The target is a CBS domain-containing protein from Cyclobacteriaceae.

Target sequence: MVKSFQGVRVVETKKNEAALTVGACMSTKLITFRPEDPVLKVVEVFAQKKISGAPVVDDAGKLIGMISEGDCLQEVIRGKYSNTPQYPSTVENYMTREVRTLQQDMSLFEAAQAFRVEKVRRFPVLSASGQLVGQISISDVIRVFARLQATTW

Starting minibinder: SSAEEKAEAKEVGKEIMPILKKAMKKLQKALKKAKKKGKPELAFETEMKMMLVLLAIQQAEDREDPPEQLEEENEILEEATEDIERKAQ

The predicted pose of the binder on its target:
Amino acid sequence: MVKSFQGVRVVETKKNEAALTVGACMSTKLITFRPEDPVLKVVEVFAQKKISGAPVVDDAGKLIGMISEGDCLQEVIRGKYSNTPQYPSTVENYMTREVRTLQQDMSLFEAAQAFRVEKVRRFPVLSASGQLVGQISISDVIRVFARLQATTW
Amino acid sequence: SSAEEKAEAKEVGKEIMPILKKAMKKLQKALKKAKKKGKPELAFETEMKMMLVLLAIQQAEDREDPPEQLEEENEILEEATEDIERKAQ
């Protein structure tokens, strides 16, 4: 249990690393997809929920990929310009299979570096036991850290 | 009017990029001042804000996020930039 602010003598220096971690800033209400889901379903959900990417999980809830709005757009464009009737395309045909993830206890400074290095807009977040527990975006990092003093990173 | 609203939102997204690049220039100047004046904590804070602006530029280039979100983030980053400029004076 994390001690309350009033009960700890050096609270500012010991506020906790969890308050400055990926886990503290990530989205935990996940929208995920199955590999067999139709791409058009993904397009509808992205529009309805105003999101642009989501994890893909198997029957056990294990992370097996990521799918983005850009991936879906590629399929929609291809279908519009084809003279051949389009067969239904599924998430597994367009998802990114080798997915970089962040750890829940990773610092947000490390997360920002990961965004710069990997050139991605969001990461799935895993717990120490390897379970998918959330997703973090560039927007999450900006909203939390733009107003913080550097000494609290 | 829905199509008109989407077109307006898309146009607002295009206008954010120059503002972010201007913020980057201001932060670069503030970083030089902080280093010249021997203010290492301010220099570190300025570098962190520059990283956030670079992330926002990266985000805005893709045009995949809602313009309202980008606009809010831009306002937050402009405020942070002004704060850094004041501290670097």

All structures here, and all verdicts on whether a change strengthens, weakens or maintains binding, are computed rather than measured.

What does L52A do to the starting design, where L52 in the binder's second helix rests against target F145, A146 and W153?

Result: The change is predicted to diminish binding greatly, and no reliable bound structure emerges. In this sequence, the leucine may supply hydrophobic contact that the binder cannot spare.

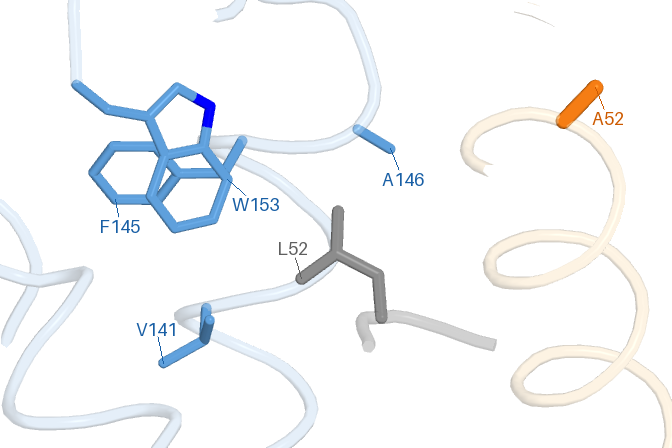
L52A overlaid on the earlier pose, with the old side chain gray, the new one orange and target F145, A146 and W153 blue. These views use one predicted model apiece and draw its polar contacts as dashes; the text goes by what most predictions agree on, which may be fewer bonds.

How about L52I+E64W+A80Y? Besides reshaping that leucine, this trial replaces the binder's loop residue E64, salt-bridged to target R121, and its third-helix A80, which grazes target A146.

Result: Predicted binding falls steeply, leaving the binder's placement uncertain. A beta-branched residue and two large aromatics could each disturb the fit, but their effects cannot be separated.

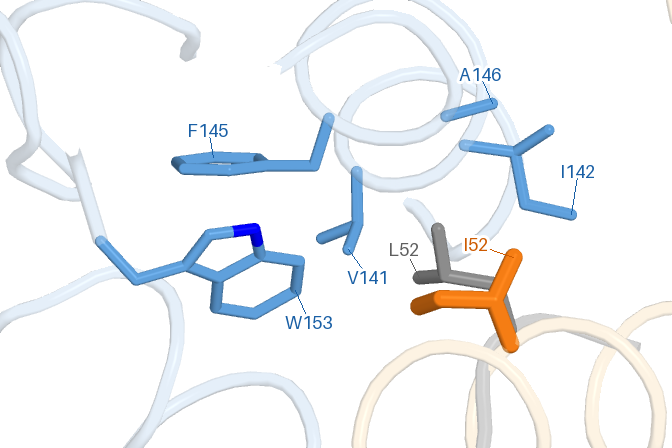
L52I overlaid on the earlier pose, near target I142, F145 and W153.

What follows from F44L+E45N+L77V? In the binder's second helix, F44 touches target A150 and E45 touches target Q149 and A150; in its third, L77 meets target I142.

Result: Together they are predicted to diminish binding, with no dependable pose. All three side chains shrink, so lost packing is plausible.

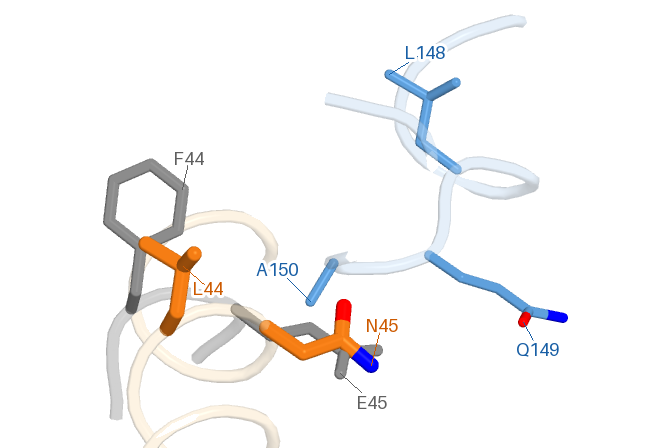
E45N and F44L beside target L148, Q149 and A150.

The binder's A56, in the second helix, only brushes target I142. What happens with A56L?

Result: Modelled binding drops sharply, and the complex is poorly defined. There may be too little room for leucine here.

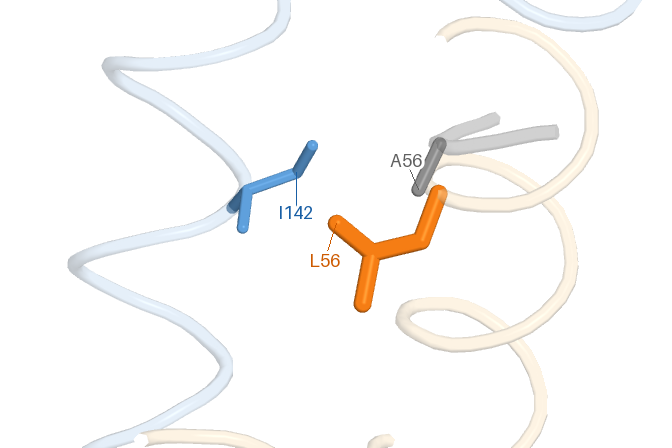
A56L next to target I142.

What about E64H, which replaces the binder's loop glutamate that lies against target R121 and pairs with its charge?

Result: Binding is predicted to hold steady, and the starting design remains the current lead. Histidine hardly reaches the arginine, suggesting that this salt bridge contributes little.

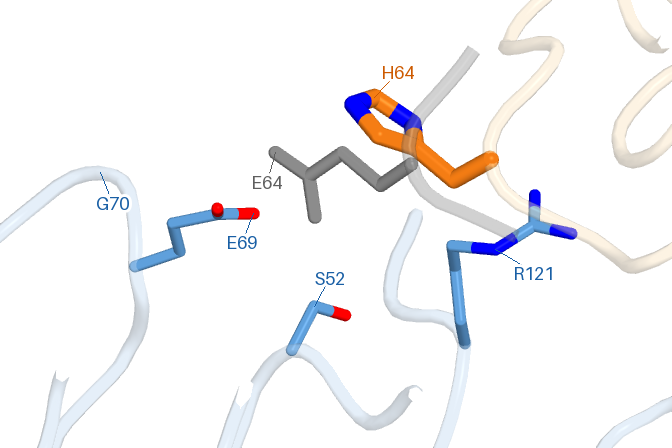
E64H among target S52, E69, G70 and R121.

In the second helix, the binder's L54 leans on target R116. How does L54E fare?

Result: It is predicted to boost binding and becomes the current lead. Glutamate keeps the packing and adds a salt bridge to target R116. Matching that positive charge probably outweighs the contacts lost between binder E45 and target A150, and binder M48 and target W153.

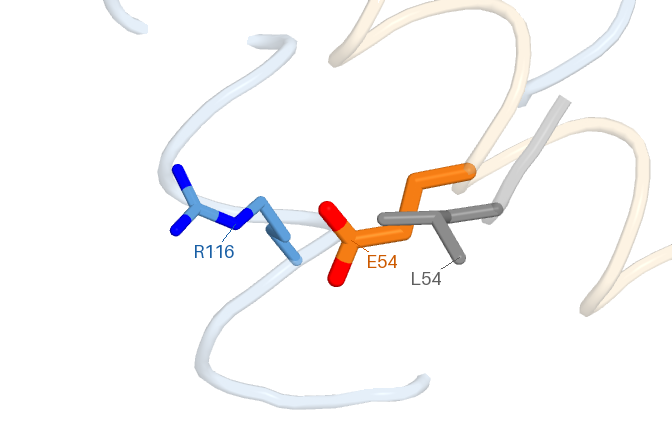
L54E alongside target R116.

What is the effect of M51T+Q58S+D83A? The binder's second-helix M51 sits against target F109, A112, Q113 and R116, while its Q58 skims target F115, R116, K119 and I138. Its third-helix D83 has no lasting target contact.

Result: A large loss of binding is predicted, without a trustworthy pose. Short, branched threonine may fail to cover methionine's patch, though any of the three changes could contribute.

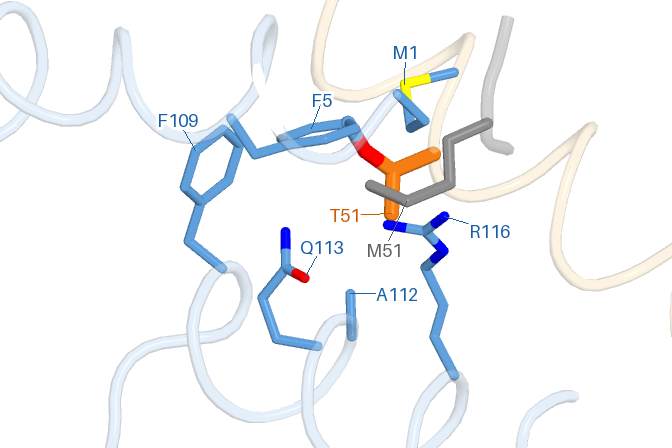
M51T with target F109, A112, Q113 and R116.

And D83W alone, putting a large aromatic at that same unengaged binder position?

Result: This is predicted to diminish binding severely, and the binder cannot be placed reliably. The contacts do not explain why.

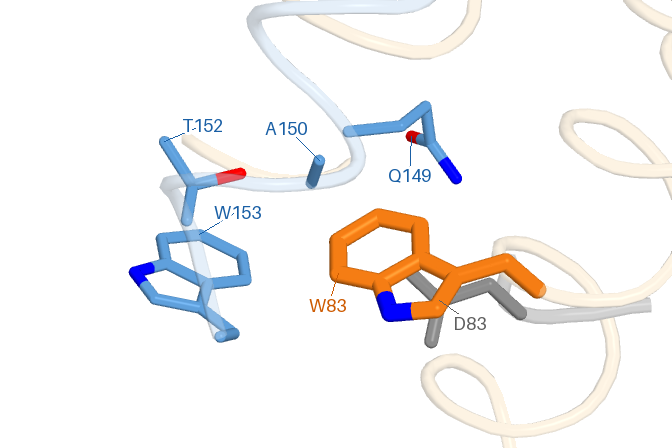
D83W near target Q149, A150, T152 and W153.

What does A56Y do where the binder's alanine lightly touches target I142?

Result: Computed binding is much weaker, with no settled arrangement. As with leucine, bulk at this position seems the likely problem.

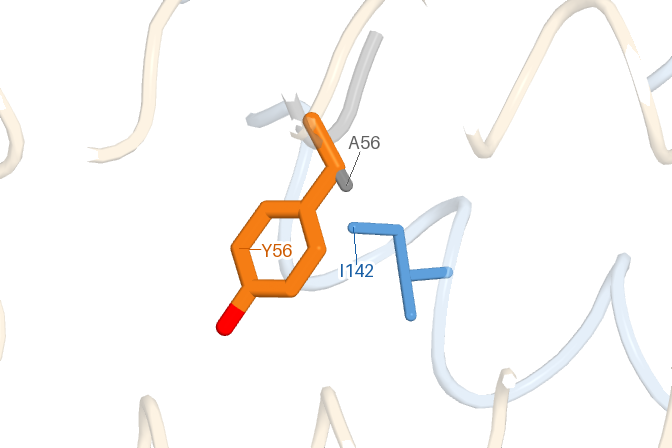
A56Y beside target I142.

The binder's L77 meets target I142 from the third helix. How does L77Y compare?

Result: Tyrosine is predicted to diminish binding markedly, and no convincing complex appears. Its rigid ring and polar tip may fit this aliphatic contact less well than leucine.

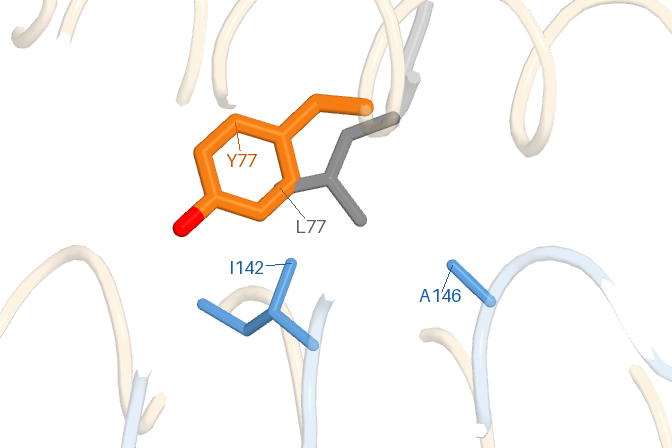
L77Y overlaid on the earlier pose, near target I142 and A146.

What comes of E5F+K6F+R63P? The binder's first-helix E5 forms a salt bridge with target K50, while neighboring K6 and loop residue R63 have no consistent target partners.

Result: The combination is predicted to boost binding and takes over as the current lead. Binder F5 now packs against target E69 and binder F6 against target L73, while the proline just grazes target R121. Nearby, binder Q58 reaches target K119, binder E64 pairs with target R122, and binder D62 trades its salt bridge to target R121 for a backbone hydrogen bond. Added aromatic packing, a stiffer loop or both could be responsible.

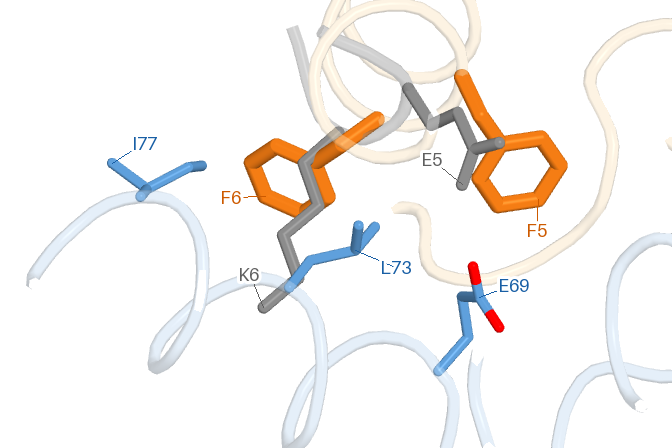
K6F and E5F near target E69, L73 and I77, with the old binder overlaid on the new pose.

What does L52A do in this background, where the binder's leucine contacts target F145 and A146?

Result: This time it is predicted to boost binding, and it joins the current lead. Alanine nestles against target I142 and F145. Binder M48, M51 and L55 gain contacts with target L148, F145 and V141, respectively, although the salt bridge to target R122 disappears. A smaller side chain may let the helix settle closer, a benefit that apparently depends on the changes adopted since the first trial.

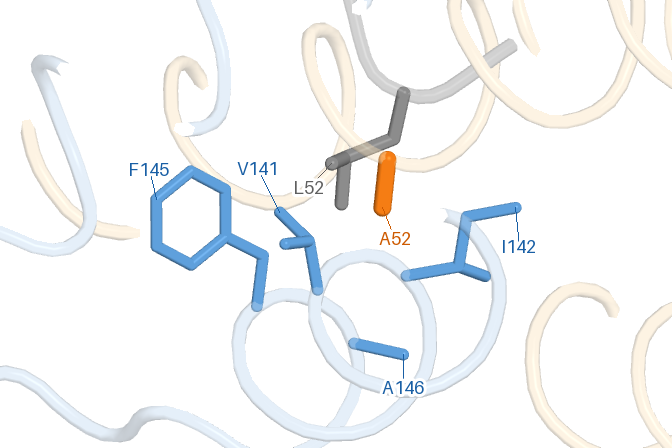
L52A among target V141, I142, F145 and A146.

The binder's second-helix L55 is surrounded by target A112, F115, R116, I138, V141 and I142. What happens with L55R?

Result: The change is expected to diminish binding. Arginine retains contact with target R116, I138 and I142 but loses the rest. Putting a positive charge in a largely hydrophobic pocket, close to target R116, is the probable cost.

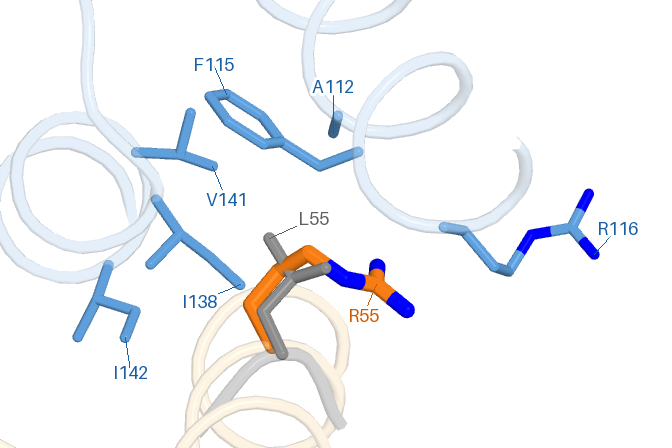
L55R with target A112, F115, R116, I138, V141 and I142.

How does F44Y+K49L+A56Y play out along the second helix? Binder F44 now touches target F109, binder K49 hydrogen-bonds to the backbone of target A146 and L148, and binder A56 skims target I142.

Result: Predicted binding is greatly diminished. The tyrosines pack against target F109 and I142, and leucine still touches target A146, but lysine's hydrogen bonds are gone. Binder L55 also loses target I138 and V141. Missing polar bonds and a helix nudged outward by tyrosine could both matter.

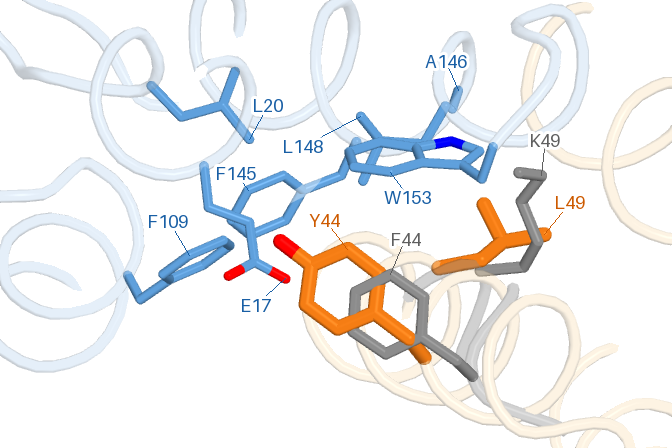
F44Y and K49L near target F109, F145, A146 and L148.

What about F44L+L55R+D65R? This alters the binder's contact with target F109, its pocket-filling leucine, and its loop residue D65, which hydrogen-bonds to target S52 and pairs with target R121.

Result: The trio is predicted to diminish binding heavily, with no credible pose. L55R is unfavorable alone, and reversing a charge beside target R121 may compound the damage.

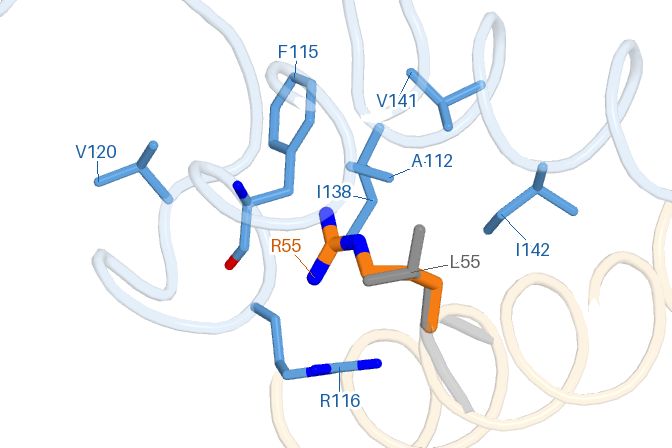
L55R overlaid on the earlier pose, near target F115, R116, I138 and I142.

Where does M51F+Q59L+E64G land? Binder M51 contacts target A112, R116 and F145; binder Q59, further along the second helix, hydrogen-bonds to target R121 and S139. The binder's loop E64 now only brushes the target around S52 and R121.

Result: Predicted binding is essentially unchanged, so the current lead stays. Phenylalanine keeps methionine's partners and adds target Q113, leucine packs against target R121 and I138, and glycine makes a backbone hydrogen bond to target S52. These gains may offset glutamine's lost hydrogen bonds.

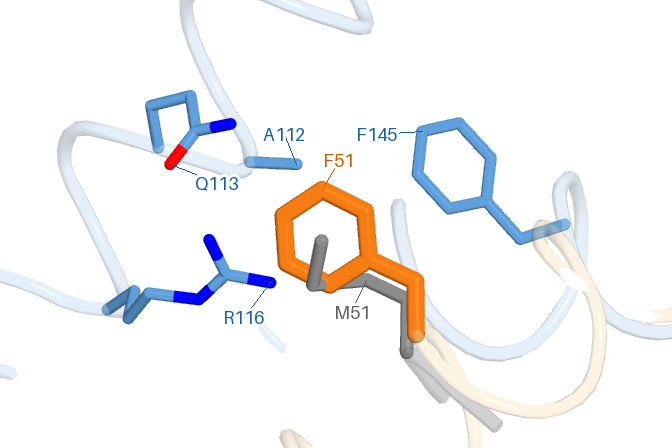
M51F beside target A112, Q113, R116 and F145.

The best design overall carries E5F+K6F+L52A+L54E+R63P and is predicted to bind far better than the start, with a confidently modelled interface.

Final sequence: SSAEFFAEAKEVGKEIMPILKKAMKKLQKALKKAKKKGKPELAFETEMKMMAVELAIQQAEDPEDPPEQLEEENEILEEATEDIERKAQ

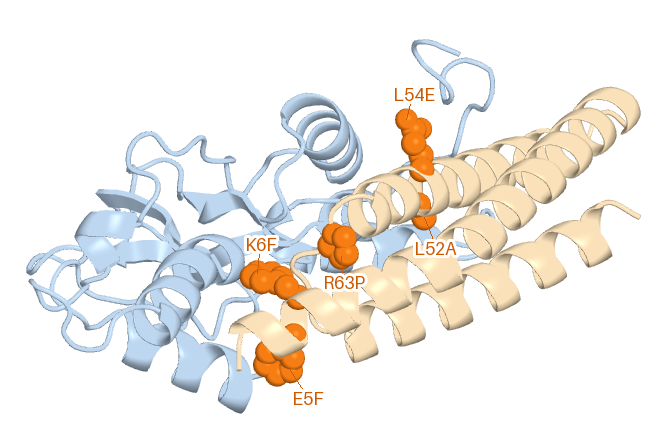
The final complex, with the target pale blue, the binder pale orange and side chains that differ from the start as orange spheres.

The predictions favor a binder whose second helix lays a hydrophobic face across target F109, A112, F115, I138, I142 and F145. Binder F44, M48, M51 and L55 supply that face, supported by L77 from the third helix. Size matters: alanine is preferred at binder position 56, and at 52 only once the other adopted changes are present. First-helix phenylalanine extends the interface to target E69 and L73, though its benefit is seen only within E5F+K6F+R63P.

Around this core, the predictions favor complementary polar groups: binder E54 for target R116, binder D65 for target R121, binder E72 and E73 for target R143, and binder K49 for the backbone of target A146 and L148. Binder position 64 appears more forgiving. The substitutions to avoid on the binder, by these predictions, are arginine at 55, bulky residues at 56, tyrosine at 77 and tryptophan at 83.